The target is ribonuclease P protein component 1 from Archaea, a subunit of the enzyme that trims the 5′ ends of precursor tRNAs. The site combines the edge of a β-sheet, the adjoining sheet face and nearby helical residues.

Target sequence: MITADNIVSHEFIGLHTEIIQSTNPQVVGLNGRIINETKSMFSINTEKGVKSIAKSTNSWKFSIGGKEIVIAGSKITKRPFDRIGGKA

The binder is a 125-residue nanobody, starting from this sequence: QVQLVESGGGLVQAGGSLRLSCAASGSDISNANIGWYRQAPGKQRELVAAIIGLDTRYYADSVKGRFTISRGNAKNTVYLQMNSLSVEDTAVYYCAAQDLDPGVMIASDEDFNYWGQGTQVTVSS

Predicted structure:
């Protein structure tokens, strides 16, 4: 079952996401499928092509396991290896 | 642990405004995940707005642009400003808090641990 504790340890590649709040208002509403992740960035396949978007300056909405989940990007700034395999 | 008390509900004409307050006692909620749910007669409870951690805000599509959630951290209080109200906004409104890591919210009501008793909002045509 998806929980707040395990969502930050969850693999994000393959998930659909939407930016719901940002320091840059122009990216609010940007959405797509995450196709790559680094420590600081998501690569997102959007309707306008692949965008590389900083995690920490945005708040992200996911639909996972039938639940909507909102994550402040500062909570997911570790590398995928460090985040998925270890303590948040 | 945490007690939540809603206030500010009442009767209002369509097009009008109300401001709901959620005051917390027993624990500091200044960076907790706080949501406002509503339940209309015969409908399931729905999350209409939430403040996640310090300043991330979520809104349901049905209220986006009309409702604004904010913190009054000096008063251990969260507010819901409701503008341009319509009869479809008539419901009991609940304040709820999660016992989760601030900045990560699950928008399912089963994942909120603390609930107020609710405040009635009635919008007349």
């Amino acid at each position: 079952m998806i929980t707040a504790d395990n969502i930050v340890s969850h693999e994000f590649i393959g998930l659909h996401t939407e930016i719901i709040q940002s320091t840059n208002p122009q990216v609010v509403g940007l959405n797509g499928r995450i196709i790559n992740e680094t420590k600081s960035m998501f690569s997102i396949n959007t309707e306008k092509g692949v965008k590389s978007i900083a995690k920490s300056t945005n708040s992200w909405k996911f639909s996972i396991g039938g639940k909507e989940i909102v994550i402040a990007g500062s909570k997911i700034t570790k590398r995928p290896f460090d985040r998925i395999g270890g303590k948040a | 642990q945490v007690q939540l008390v809603e206030s500010g509900g009442g009767l209002v004409q369509a097009g009008g405004s109300l401001r709901l307050s959620c005051a917390a006692s027993g624990s500091d909620i200044s960076n907790a995940n706080i949501g406002w749910y509503r339940q209309a007669p015969g409908k399931q409870r729905e999350l209409v707005a939430a403040i996640i951690g310090l300043d991330t805000r979520y809104y349901a599509d049905s209220v986006k642009g009309r409702f604004t959630i904010s913190r009054g951290n000096a008063k251990n209080t969260v507010y819901l400003q409701m503008n341009s109200l319509s009869v479809e906004d008539t419901a009991v409104y609940y304040c709820a808090a999660q016992d989760l890591d601030p900045g990560v919210m699950i928008a399912s009501d089963e994942d909120f641990n603390y609930w107020g008793q609710g405040t009635q909002v009635t919008v007349s045509s």

Every structure here is modelled, and every verdict on binding is a prediction from scoring that model, not a measurement. Numbering runs sequentially along each chain and follows no antibody scheme.

At the start, the binder's CDR3 loop pairs like an extra strand with the backbone of target Glu68, Val70 and Ala72, while CDR2 meets target Ile20, Gln21 and Ser59. Each candidate is made from, and compared with, the best design so far, called the parent.

## Candidate 1: D101N and G103A

Binder Asp101 forms a salt bridge with target Lys75, and binder Gly103 shares a backbone hydrogen bond with target Ala72. With both replaced, predicted affinity falls. The model cannot place this candidate reliably, so neither the lost charge nor the added methyl can be singled out.

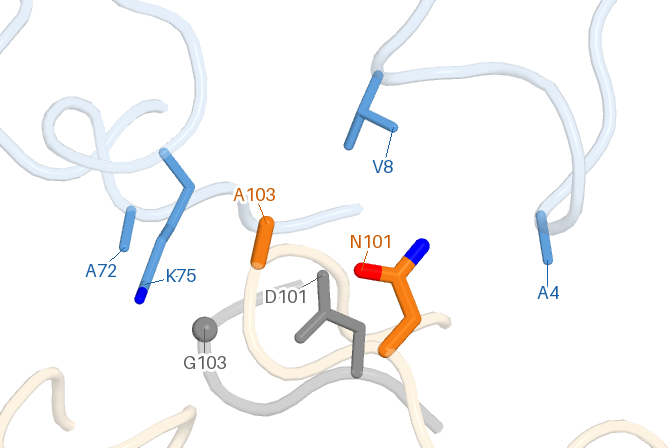
D101N and G103A near target Ala72 and Lys75, with old side chains gray, new ones orange and target residues blue. Each close-up shows one of several predicted models, with close polar atoms joined by dashes; the text goes by what most predictions agree on, which may be fewer bonds.

## Candidate 2: M105H and A107H

Binder Met105 and Ala107 rest against target Val70 and Glu68, respectively, and bond to their backbones. Histidine at both positions brings a large predicted loss. No dependable binding mode emerges, though polar rings may fit poorly along the paired strands.

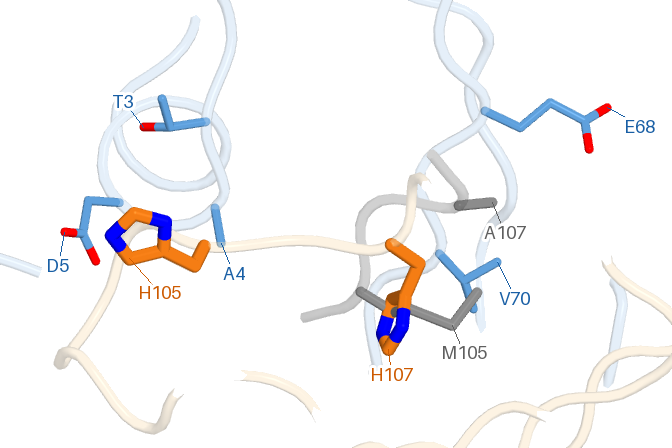
M105H and A107H, overlaid on the parent's pose, near target Glu68 and Val70.

## Candidate 3: M105L and I106W

Binder Met105 lies on target Val70, while binder Ile106 sits among target Thr3, Ala4, Lys67 and Ile69. The calculation strongly disfavors this pair of substitutions. Tryptophan might overfill the space, but the geometry is uncertain and the leucine could also contribute.

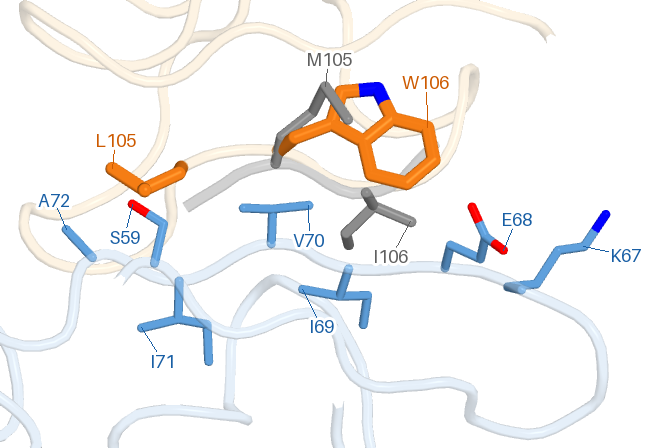
M105L and I106W beside target Lys67, Ile69 and Val70.

## Candidate 4: Y58G

Binder Tyr58 leans on target Ile20 and hydrogen-bonds to target Glu68. Glycine here is inferior by the score. The resulting complex is too uncertain to interpret, although removing the ring plausibly uncovers a nonpolar patch and loosens the backbone.

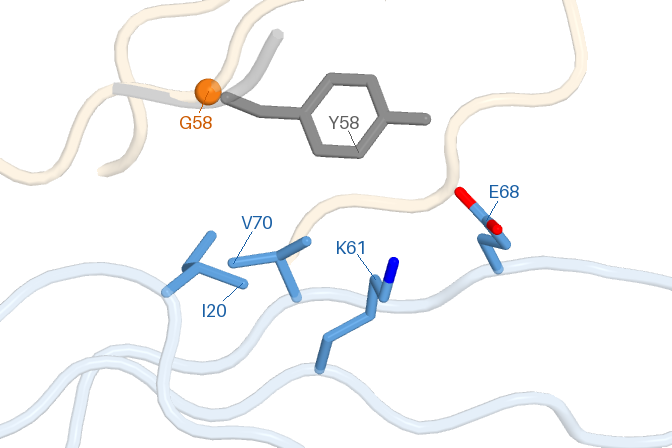
Y58G with target Ile20, Lys61 and Glu68.

## Candidate 5: A107L

Binder Ala107 pairs with the backbone of target Glu68 and offers only a methyl group for packing. With leucine, predicted affinity rises sharply, and this becomes the parent.

Leu107 keeps the backbone bond and reaches target Val70 as well. Better burial of that nonpolar surface probably outweighs what is given up: binder Tyr58 no longer bonds to target Glu68, and the side chain of binder Met105 leaves target Val70.

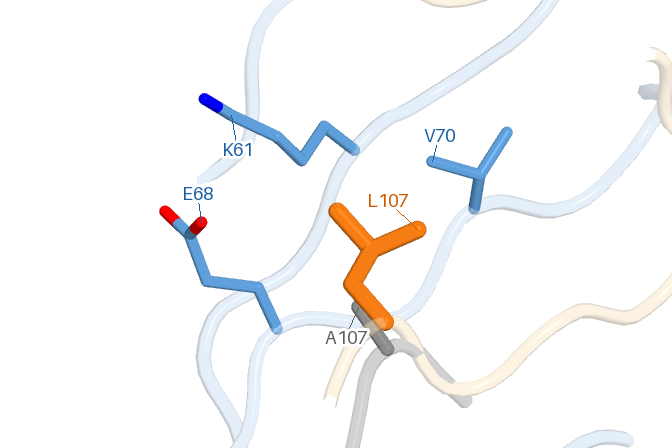
A107L with target Lys61, Glu68 and Val70.

## Candidate 6: P102Q

The backbone of binder Pro102 accepts a hydrogen bond from target Lys75. On substitution with glutamine, the modelled interface deteriorates. The bond survives, so contacts do not explain the loss; proline's rigidity may help shape the loop.

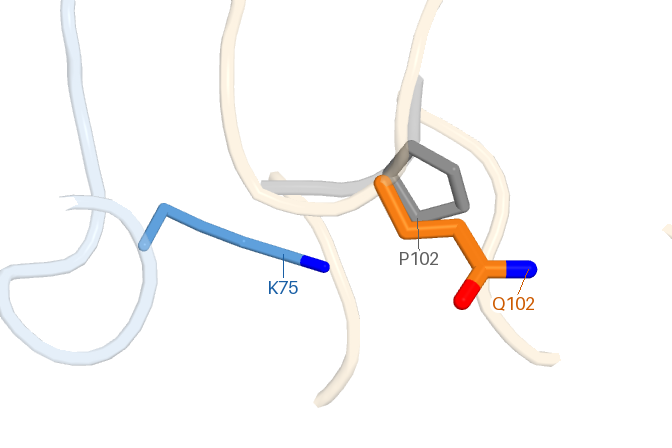
P102Q beside target Lys75.

## Candidate 7: G103M

Binder Gly103 meets target Ala72 through backbone alone. Methionine produces a large predicted loss. It preserves the hydrogen bond and adds packing against target Ala72 and Lys75, so the contacts leave the penalty unexplained. Touching more of the target need not mean fitting it better.

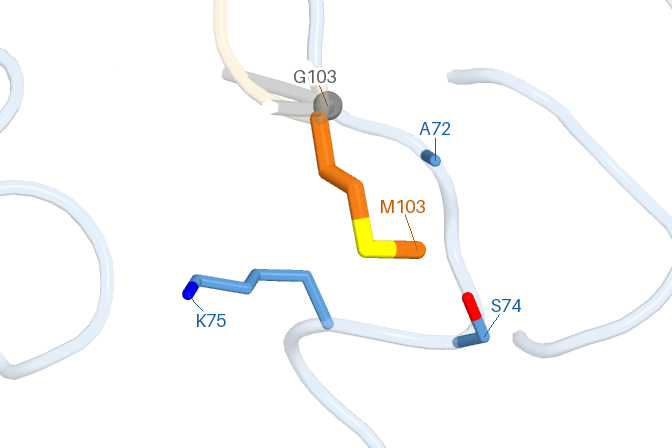
G103M with target Ala72, Ser74 and Lys75.

## Candidate 8: L107K

Binder Leu107 covers target Glu68 and Val70. When it becomes lysine, predicted affinity falls steeply. Lys107 keeps the backbone bond and gains a salt bridge with target Glu68, but leaves target Val70 to binder Met105. An exposed ion pair, competing with water, is probably a poor exchange for leucine's nonpolar packing.

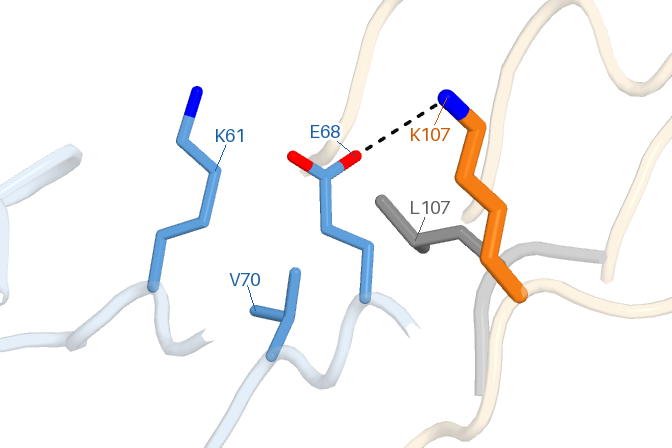
L107K with target Glu68 and Val70.

## Candidate 9: I52T and M105F

Binder Ile52 touches target Val70, whose backbone pairs with binder Met105. The double substitution is disfavored by the calculation.

Phe105 now contacts that valine, while binder Thr52 and Leu107 do not. Binder Thr56 gains target Ile20 and Gln21, but binder Val104 loses target Ile71 and Lys75. The ring may displace better packing, although the substitutions are not separated here.

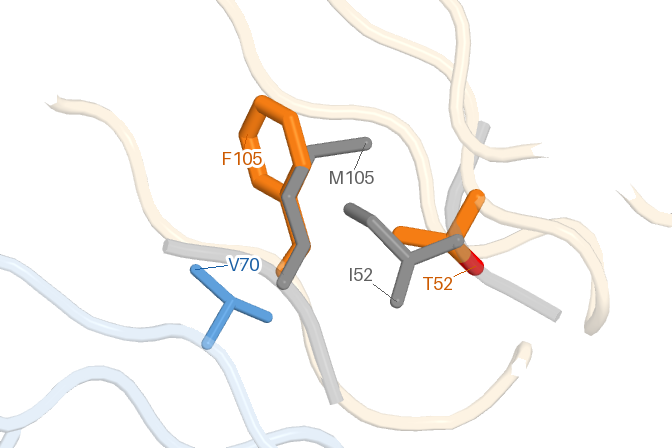
I52T and M105F around target Val70.

## Candidate 10: G103A

Binder Gly103, the backbone partner of target Ala72, receives a methyl group. The candidate is far inferior by the score. Ala103 retains the bond and touches target Lys75 as binder Val104 loses that contact, an exchange that hardly accounts for so large an effect.

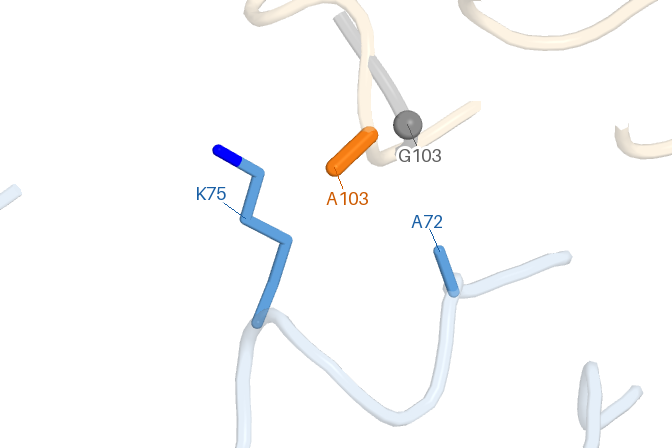
G103A with target Ala72 and Lys75.

## Candidate 11: I52T and F112Q

Binder Ile52 rests on target Val70, whereas binder Phe112 makes no lasting contact with the target. The modelled interface improves, and both substitutions are carried forward.

Thr52 only grazes the valine, and Gln112 has no regular partner on the target. Binder Thr56 now packs against target Ile20 and Val70, and binder Tyr58 hydrogen-bonds to target Lys61, though binder Val104 loses target Lys75. A smaller residue at 52 may let CDR2 settle closer, but the credit belongs to the pair.

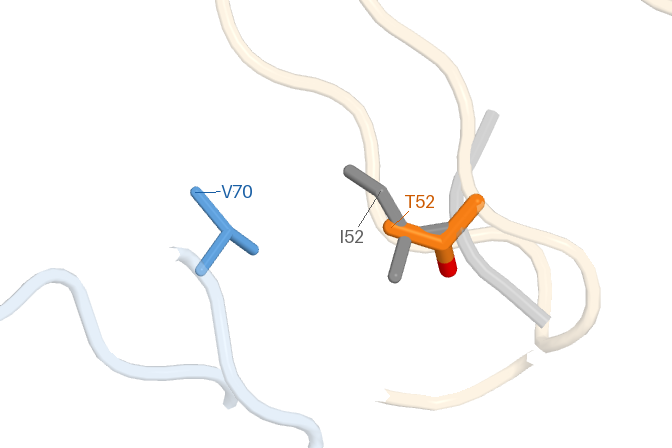
I52T beside target Val70.

## Candidate 12: M105T

In this parent, binder Met105 holds target Val70 only by a backbone hydrogen bond. Threonine gives a predicted loss. It keeps the bond and even packs against the valine, so the cause is not evident from the contacts.

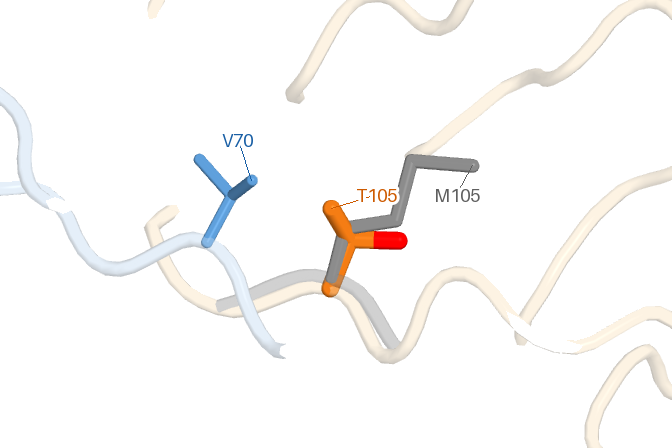
M105T beside target Val70.

## Candidate 13: T56Y

Binder Thr56 nestles among target Ile20, Ser59 and Val70, hydrogen-bonding to the serine. Predicted affinity falls with tyrosine. The ring lies against target Gln21, Ser59 and Ala72, and the serine bond disappears, as does the backbone bond from binder Asp55 to target Gln21. Tyrosine seems too large for this niche.

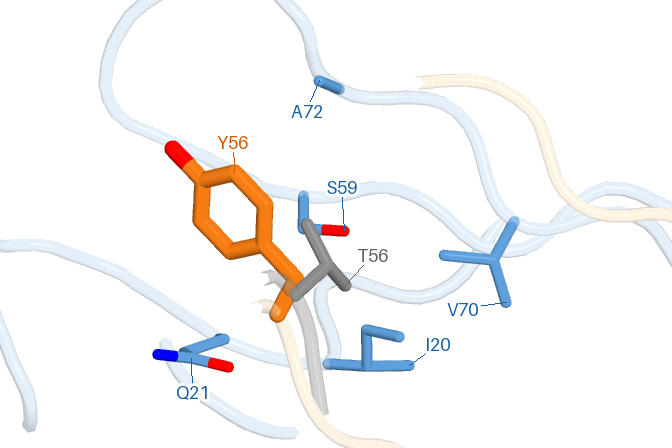
T56Y among target Ile20, Gln21, Ser59, Val70 and Ala72.

## Candidate 14: Y58H

Binder Tyr58 lies across target Ile20 and Lys61 and hydrogen-bonds to the lysine. Histidine leaves predicted affinity essentially unchanged, and the parent stays. His58 keeps the packing without the bond, suggesting that a ring matters more here than a hydroxyl.

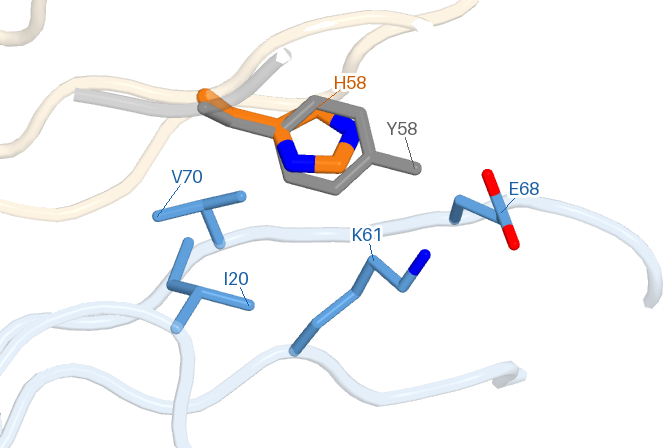
Y58H with target Ile20 and Lys61.

## Candidate 15: G103A

Binder Gly103, still paired with target Ala72, becomes alanine in a parent that now carries I52T and F112Q. The two designs are about level by the score, and glycine is retained.

Ala103 again keeps the bond and touches target Lys75, but this time binder Val104 has no contact with that lysine to lose. This may contribute to the contrast with candidate 10: a substitution's effect depends on its background.

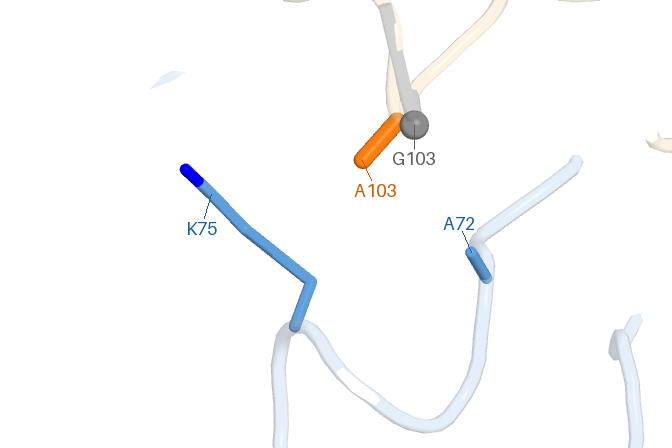
G103A near target Ala72 and Lys75.

## Candidate 16: D111E

Binder Asp111 forms a salt bridge with target Lys67. Lengthening it to glutamate makes little predicted difference and is not kept. Glu111 maintains the bridge and packs along the lysine, so charge appears to count for more than length.

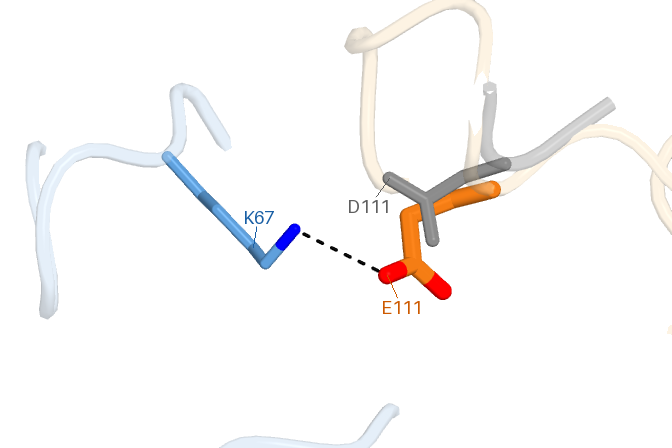
D111E beside target Lys67.

## Candidate 17: L107A

Binder Leu107, spanning target Glu68 and Val70, returns to alanine. The modelled interface deteriorates. Backbone pairing persists, but binder residues 107 and 56 both lose target Val70, and the hydrogen bond of binder Tyr58 moves from target Lys61 to Glu68. Binder Met105 regains the valine, apparently without making up for leucine.

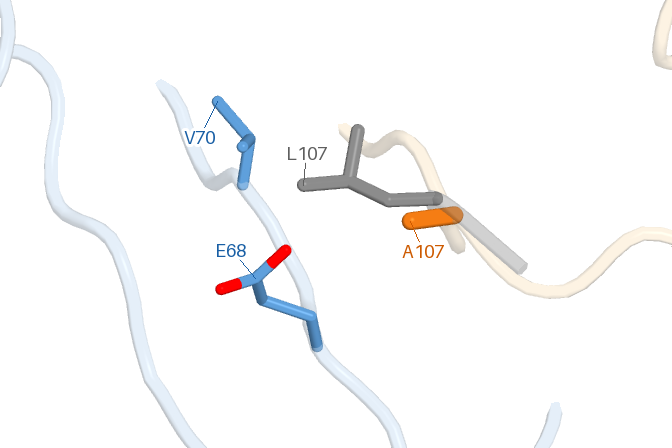
L107A with target Glu68 and Val70.

## Candidate 18: G103W

Binder Gly103 contributes just its backbone bond to target Ala72. Tryptophan is favored by the calculation and is kept.

The bond remains, and the indole reaches target Ala4, Val8, Ile71 and Lys75. Binder Asp101 trades its salt bridge with target Lys75 for contact with target Ala4. Covering the nonpolar patch between helix and strand likely repays that cost. Neither alanine nor methionine reaches this patch, though methionine is tested only in an earlier parent.

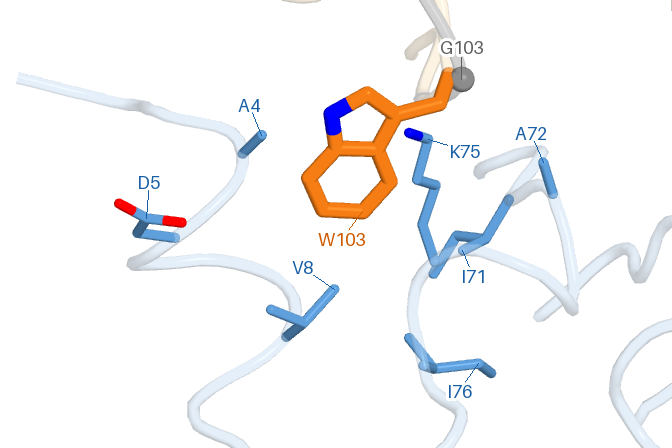
G103W among target Ala4, Val8, Ile71, Ala72 and Lys75.

## The resulting design

Candidate 18 is the best overall. It carries I52T, G103W, A107L and F112Q, its interface is modelled with confidence, and its predicted affinity is far above that of the start.

Its sequence: QVQLVESGGGLVQAGGSLRLSCAASGSDISNANIGWYRQAPGKQRELVAAITGLDTRYYADSVKGRFTISRGNAKNTVYLQMNSLSVEDTAVYYCAAQDLDPWVMILSDEDQNYWGQGTQVTVSS

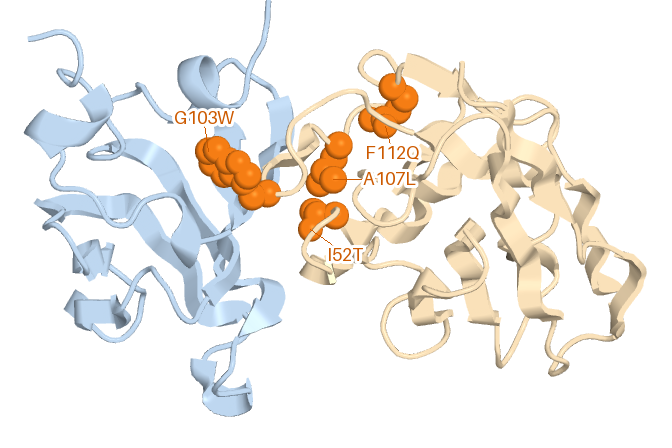
The whole final complex, with the target pale blue, the binder pale orange and side chains that differ from the start as orange spheres.

The predictions favor a CDR3 whose residues 103, 105 and 107 pair with the backbone of target Ala72, Val70 and Glu68. On that frame they prefer tryptophan at 103, reaching target Val8 and Ile71, and nonpolar leucine at 107 over target Val70. Binder Val104 and Ile106 pack near the target's N-terminal helix, while acidic residues at 110 and 111 meet target Lys67. In CDR2, the preference is for a small hydrogen-bonding residue at 56 and a ring at 58 over target Ile20.

The calculations argue against lysine or alanine at binder position 107, tyrosine at 56, glycine at 58 and glutamine at 102. Alanine and methionine at 103 offer no predicted gain and can be very costly, and every candidate that replaces binder Met105 is disfavored, although only threonine is tested alone.